# Shaping a nanobody against an ester cyclase

An arginine near the start of the chain marks this largely helical site on the target, an ester cyclase from Actinomycetes.

Target sequence: MARLVRAGELEVSGEDQAEAATYFDTEKFRFHGADGFESDFAGLTAYFASVREAFDDRAIRRGIVVAEDDHLACQTWIEGTFAREFTQSPVGPLPPNGKRVVFDLINIFRFDDRGRLVEEWVRNDSRSLLRQLGAEGS

Starting nanobody: QVQLVESGGGLVQAEGSLRLSCLVSGDILDDYILGWYRQAPGKQREFVARIEDDGTTDYADSVRGRFTISKDNSKKTLYLQMGSLQPEDTAVYYCRLFQGKSYWGQGTQVTVSS

Modelled complex:
Amino acid sequence: MARLVRAGELEVSGEDQAEAATYFDTEKFRFHGADGFESDFAGLTAYFASVREAFDDRAIRRGIVVAEDDHLACQTWIEGTFAREFTQSPVGPLPPNGKRVVFDLINIFRFDDRGRLVEEWVRNDSRSLLRQLGAEGS
Amino acid sequence: QVQLVESGGGLVQAEGSLRLSCLVSGDILDDYILGWYRQAPGKQREFVARIEDDGTTDYADSVRGRFTISKDNSKKTLYLQMGSLQPEDTAVYYCRLFQGKSYWGQGTQVTVSS
Repeated sequence: MARLVRAGELEVSGEDQAEAATYFDTEKFRFHGADGFESDFAGLTAYFASVREAFDDRAIRRGIVVAEDDHLACQTWIEGTFAREFTQSPVGPLPPNGKRVVFDLINIFRFDDRGRLVEEWVRNDSRSLLRQLGAEGS
Repeated sequence: QVQLVESGGGLVQAEGSLRLSCLVSGDILDDYILGWYRQAPGKQREFVARIEDDGTTDYADSVRGRFTISKDNSKKTLYLQMGSLQPEDTAVYYCRLFQGKSYWGQGTQVTVSS
């Protein structure tokens, strides 16, 4: 659990990305996002870079955590103030609106036998997220 | 109230070895990460190595094969064995405990002369 919390903090803050990479099997990692978004580790890294570019005062919190075998599911909130263009929003580039935005997520993670992240699924309430971003109706 | 105290820094010749220690006092929770980080003058603090509560380790690529992280749970002590030291390894080395939030030591200076 501590490794998952630390990895998330690093991706959201942008600090020490070399450490962040050590929590993943960066060659095998696959990411299954909301609304059909799929990527590898490089794609996820680019996505978080776009979040850091767009949002100020970022924070991440976890809620309920459930684990079984090599999988872990948790509640996650990623927050930030929408201050600059969000190029990788769910609907493409969006201009900022200055509002506090909350990514309200359910994650499922799979780990390899060395404890490294190899797969992740994310689901969210896309209607709520788009409303917060000022893009409701997509 | 968690406190971390590093020791073992100093001046060493290139290709030499040094062992850092970090004594952890206070309550350590069950799910944690202990780590070493370093900061050279004019640079950002960077990750060196970590060891998790279950003994899992990992390293920055720049030190893999040369440094070894370990811990002694009975002594509440984290170690970093540094070998094949180069001038580029010169930095203040910090230990860190992560258990929901980070606790940092004060740092110990390592200077590698050519």

All structures and binding outcomes here are computed, not measured. Numbering runs sequentially along each chain rather than by an antibody scheme. Each round changes the parent sequence, meaning the best nanobody so far.

## Round 1

What follows from L to G at position 29, in CDR1?

Prediction: Computed binding is essentially unchanged, and the parent sequence stays. Neither residue makes lasting contact with the target.

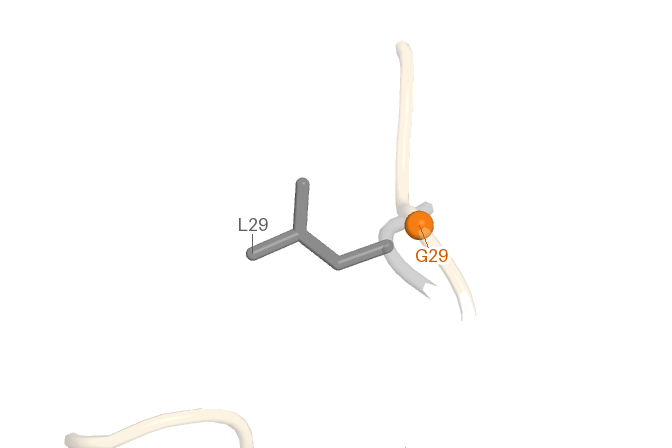
L to G at position 29, with the old side chain gray and the new orange; target residues, blue elsewhere, are too distant to draw. Dashes in these pictures mark polar contacts in a single prediction; some don't hold up in repeat predictions, and the text doesn't count them.

## Round 2

How does Y to W at position 32, in CDR1, fare?

Prediction: The calculation has no clear preference, so Y stays. Either ring only grazes target A2.

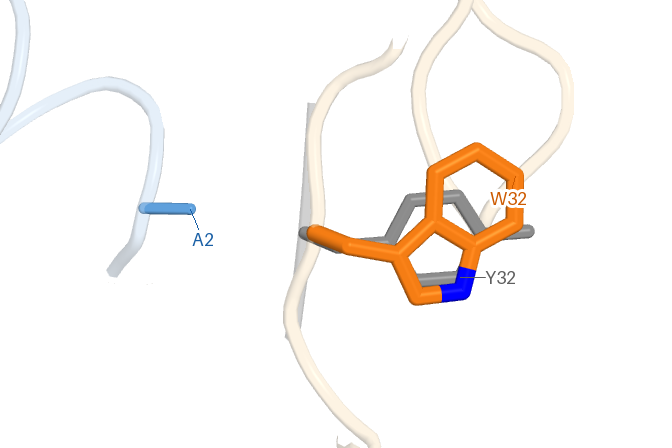
Y to W at position 32, beside target A2.

## Round 3

What does D to R at position 31, in CDR1, do?

Prediction: It is predicted to weaken binding and is dropped. D31 rests against target M1 and A2 and hydrogen-bonds to their backbone, whereas arginine merely brushes A2. A short acid probably suits the backbone NH groups where a helix begins.

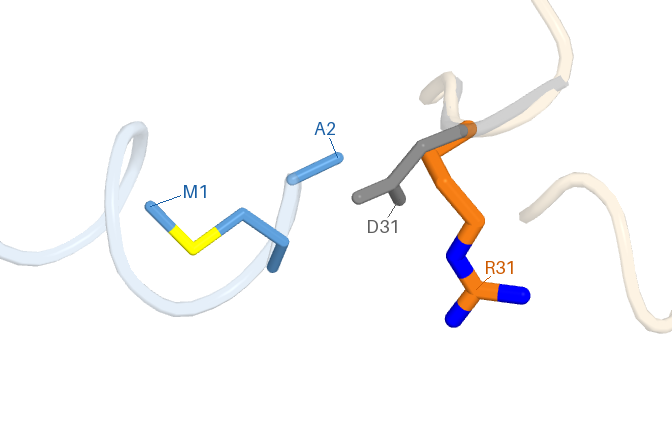
D to R at position 31, beside target M1 and A2.

## Round 4

What about D to E at position 31, with E to K at position 52 and D to I at position 58 in CDR2?

Prediction: The calculation strongly disfavors the set. No reliable binding arrangement emerges. In the parent sequence, D31 holds the target backbone, E52 forms a salt bridge with target R3, and D58 lies against target T22. Lysine may repel R3, but its effect is not isolated.

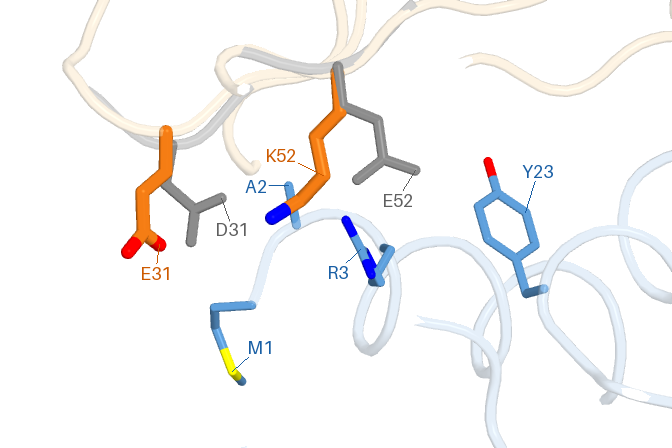
D to E at position 31 and E to K at position 52, overlaid on the parent's pose, with target M1, A2, R3 and Y23.

## Round 5

How does F to N at position 98, in CDR3, compare?

Prediction: Binding is predicted to weaken greatly. The ring lies along target A2, V5, R6 and E9, while the variant cannot be placed reliably. A polar amide may suit this partly nonpolar patch poorly.

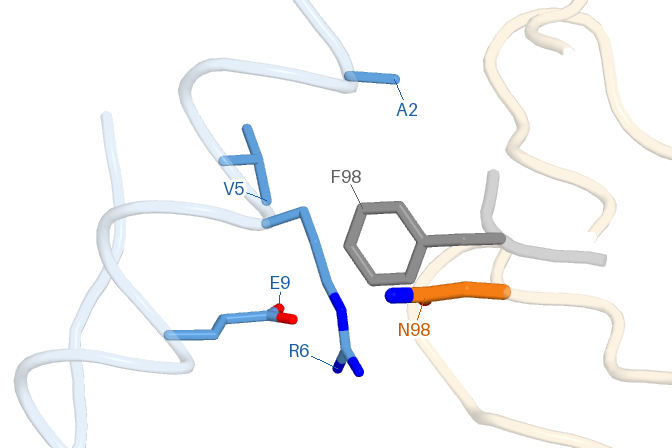
F to N at position 98, facing target A2, V5, R6 and E9.

## Round 6

What comes of D to Q at position 54, in CDR2?

Prediction: The change is disfavored by the calculation. The salt bridge to target R3 disappears, and R3 now sits near the binder's positive R50. Binder I33 also loses contact with R3, and D58 with target T22. Removing the negative charge plausibly leaves R3 less well accommodated.

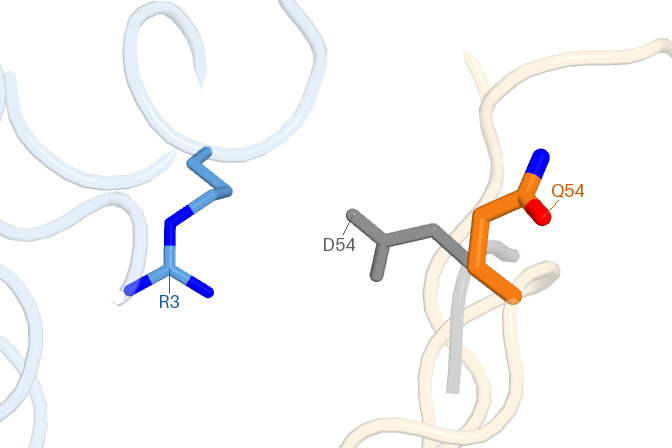
D to Q at position 54, near target R3.

## Round 7

What is the effect of Y to G at position 32?

Prediction: Much weaker binding is expected. Tyrosine only skims target A2, so its contacts do not explain why the variant lacks a dependable fit. An aromatic ring here may support the shape of CDR1.

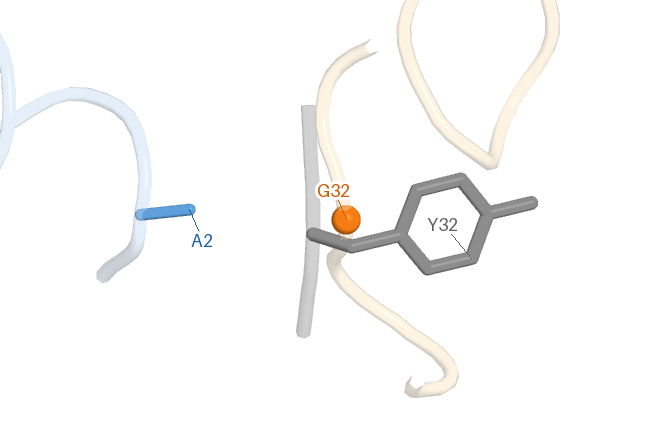
Y to G at position 32, beside target A2.

## Round 8

Where does F to I at position 98 lead?

Prediction: It is heavily disfavored by the calculation, leaving the starting nanobody as the parent sequence. With the ring gone from the target helix, no convincing complex forms. Hydrophobicity alone seems insufficient, and branched isoleucine may fit awkwardly.

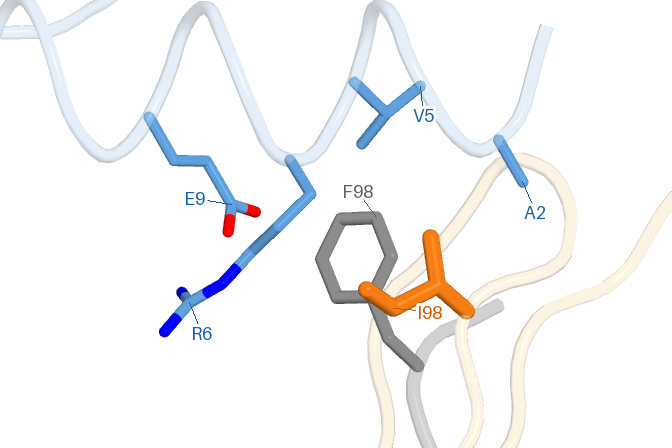
F to I at position 98, facing target A2, V5, R6 and E9.

## Round 9

What happens with Y to F at position 32, R to H at position 50 and E to V at position 52?

Prediction: The set is predicted to strengthen binding and becomes the parent sequence. In CDR2, H50 keeps arginine's hydrogen bond to target T22 and its packing against Y23, and adds a hydrogen bond to Y23. V52 touches target R3 without a salt bridge, while F32 still grazes A2. Less positive charge near R3 may help, though no single change can take credit.

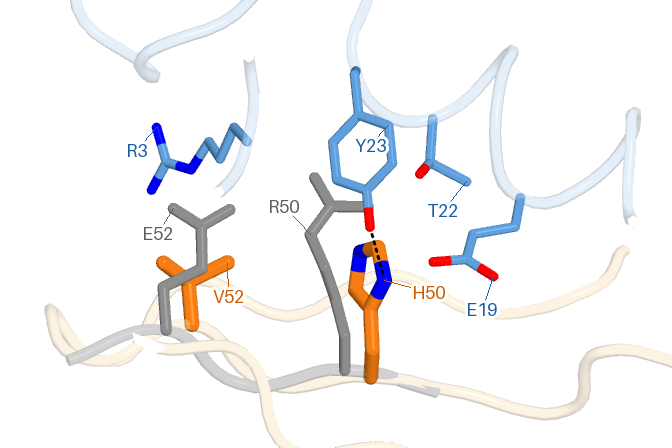
R to H at position 50 and E to V at position 52, with target R3, E19, T22 and Y23.

## Round 10

How does D to Y at position 31 fare?

Prediction: Modelled binding weakens sharply. The variant has no trustworthy placement, perhaps because a bulky ring cannot reproduce aspartate's hydrogen bonds to the backbone of target M1 and A2.

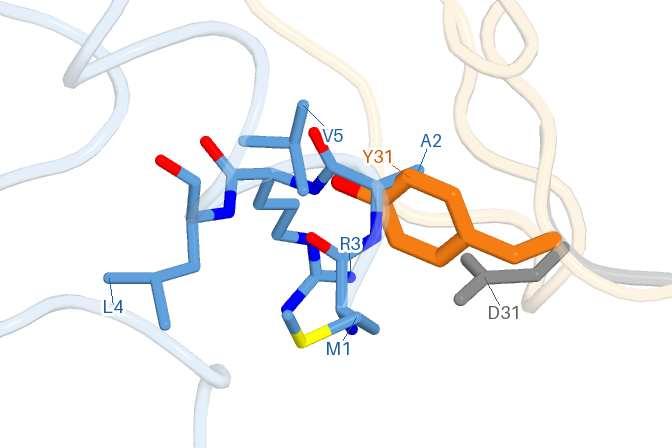
D to Y at position 31, overlaid on the parent's pose, with target M1 through V5.

## Round 11

What about D to F at position 31, F to Y at position 32 and F to L at position 98?

Prediction: Together they are strongly disfavored by the calculation. The complex becomes uncertain. Phenylalanine's side chain cannot make D31's hydrogen bonds, a plausible cause, but F98's helix packing and position 32's light contact are also in play.

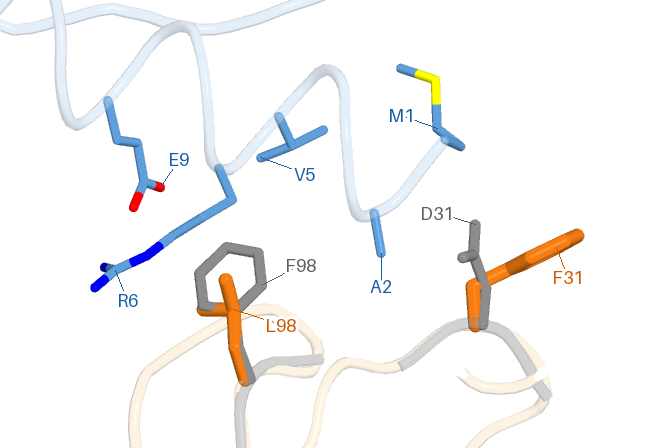
F to L at position 98 and D to F at position 31, overlaid on the parent's pose, with target M1, A2, V5, R6 and E9.

## Round 12

What does D to N at position 54 do?

Prediction: A large loss of binding is predicted. Asparagine is similar in size but cannot form the salt bridge to target R3, and no reliable fit is found. As in round 6, charge appears to matter.

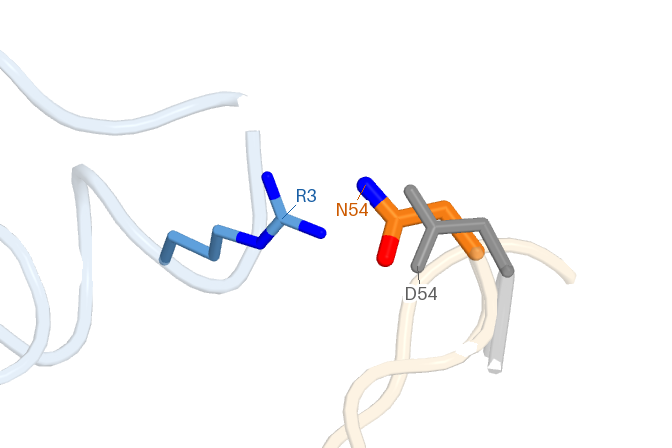
D to N at position 54, overlaid on the parent's pose, near target R3.

## Round 13

What follows from V to Y at position 52, D to Y at position 54 and F to N at position 98?

Prediction: The combination is predicted to weaken binding greatly. Position 52 shifts its packing from target R3 to Y23, and Y54 offers R3 a hydrogen bond instead of a salt bridge. N98 trades helix packing for a hydrogen bond to the backbone of target A2, and binder I33 loses target R6. The new contacts apparently fail to compensate.

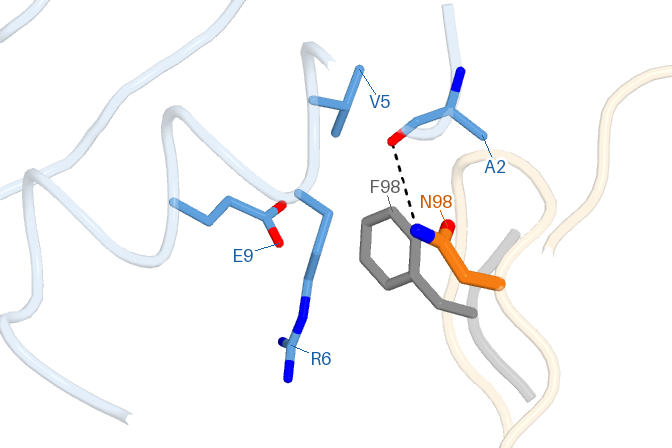
F to N at position 98, facing target A2, V5, R6 and E9.

## Round 14

How do F to Y at position 32, V to D at position 52 and T to S at position 56 fare?

Prediction: The calculation favors them, and all are carried forward. D52 takes over the salt bridge to target R3 from D54. In CDR2, T56's hydrogen bond to R3 gives way to S56's faint contact with target R114. Binder H50 loses its hydrogen bond to Y23, and Y32 still brushes A2. The new charge pairing may outweigh these losses, but it is not tested alone.

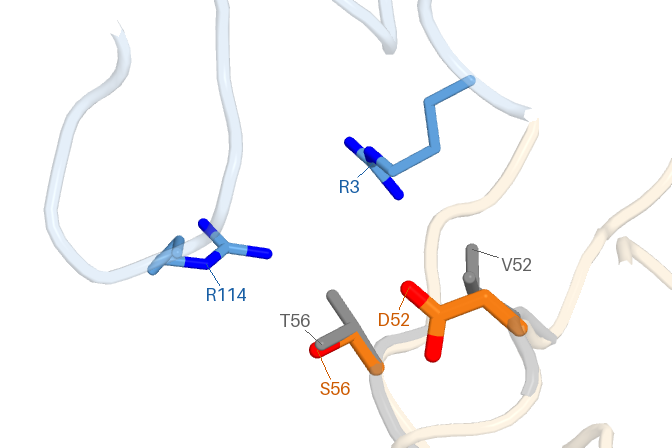
V to D at position 52 and T to S at position 56, with target R3 and R114.

## Round 15

What comes of D to W at position 31, D to Y at position 52 and D to T at position 58?

Prediction: Far weaker binding is expected. The replaced acids meet target M1 and A2, R3, and T22 respectively, and without them no credible complex emerges. Lost hydrogen bonds and charge pairing could both contribute.

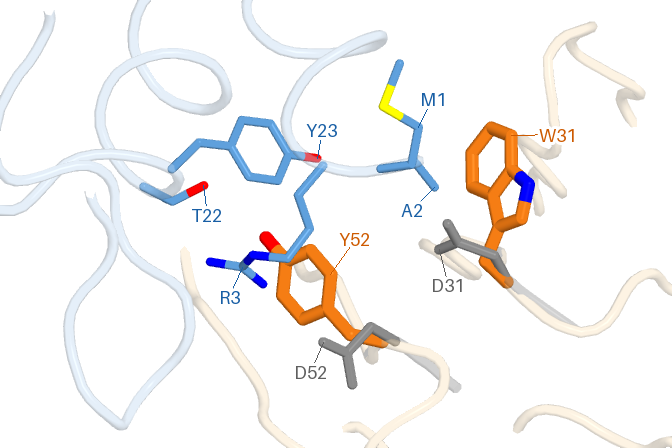
D to W at position 31 and D to Y at position 52, overlaid on the parent's pose, with target M1, A2, R3, T22 and Y23.

## Round 16

What is the effect of F to G at position 98?

Prediction: This change is predicted to strengthen binding and joins the parent sequence. The ring's packing along the helix shrinks to a slight touch on target A2, and binder I33 loses target A2, R3 and R6. These contacts do not explain the gain. Glycine may give CDR3 freedom that asparagine and isoleucine cannot, although those were tried in earlier parent sequences.

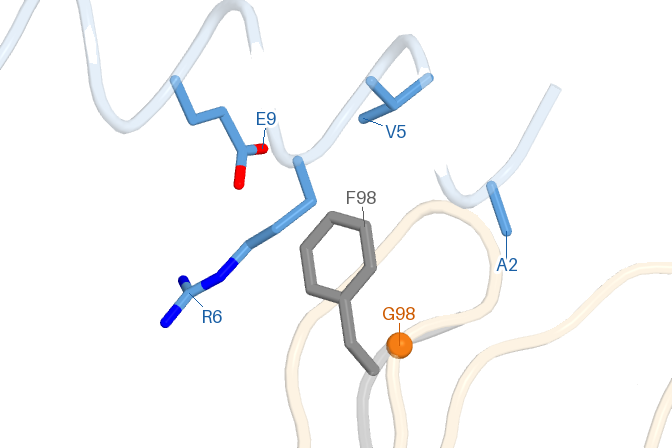
F to G at position 98, facing target A2, V5, R6 and E9.

## Round 17

What happens with D to Y at position 52, S to R at position 56 and R to L at position 96, in CDR3?

Prediction: The set is strongly disfavored by the calculation and is dropped. Its placement is unresolved. Leucine removes a like charge that packed against target R6, but tyrosine forfeits the salt bridge to R3, and R56 adds positive charge where serine skimmed target R114. Their separate effects are unknown.

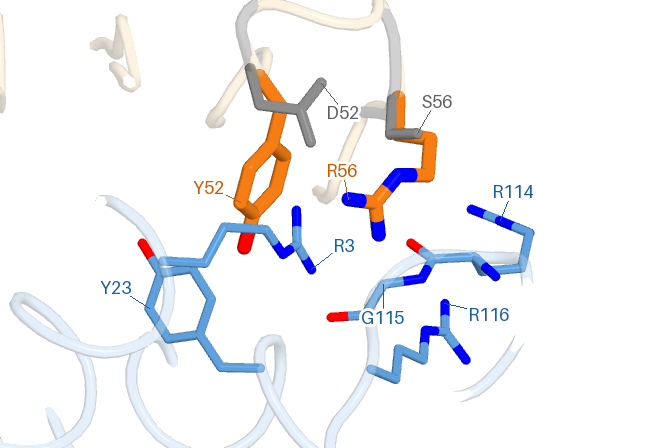
D to Y at position 52 and S to R at position 56, overlaid on the parent's pose, with target R3, Y23 and R114 through R116.

## What the target asks of a binder

The best design comes from round 16: QVQLVESGGGLVQAEGSLRLSCLVSGDILDDYILGWYRQAPGKQREFVAHIDDDGSTDYADSVRGRFTISKDNSKKTLYLQMGSLQPEDTAVYYCRLGQGKSYWGQGTQVTVSS

It differs from the start by H50, D52, S56 and G98, and is predicted to bind far better, with a confidently modelled interface.

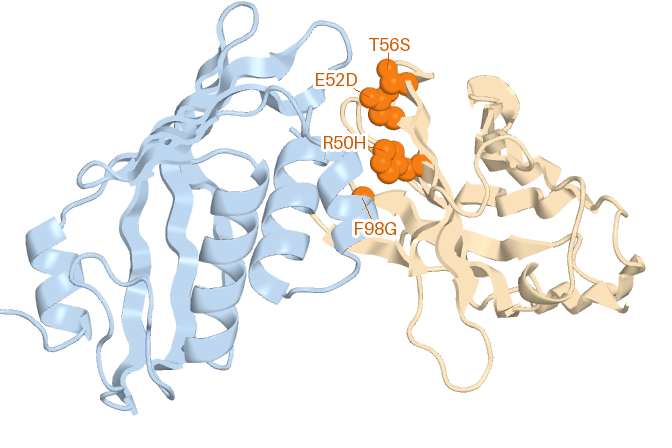
The final complex, with the target pale blue, the binder pale orange and side chains that differ from the start as orange spheres.

The predictions favor aspartate at binder position 31, against the backbone of target M1 and A2, and an acid in CDR2 paired with target R3, here D52. Binder H50 hydrogen-bonds to target T22 and, with I33, packs against Y23, while D58 rests on T22. The aromatic framework residues Y37 and F47, never varied, meet target E19, and F47 also makes a backbone hydrogen bond with target D16.

The calculation also favors an aromatic ring at position 32 and, in this final setting, glycine at 98, though both hardly touch the target. It argues against bulky residues at 31, glycine at 32, asparagine or isoleucine at 98, and neutralizing D54 while it pairs with target R3.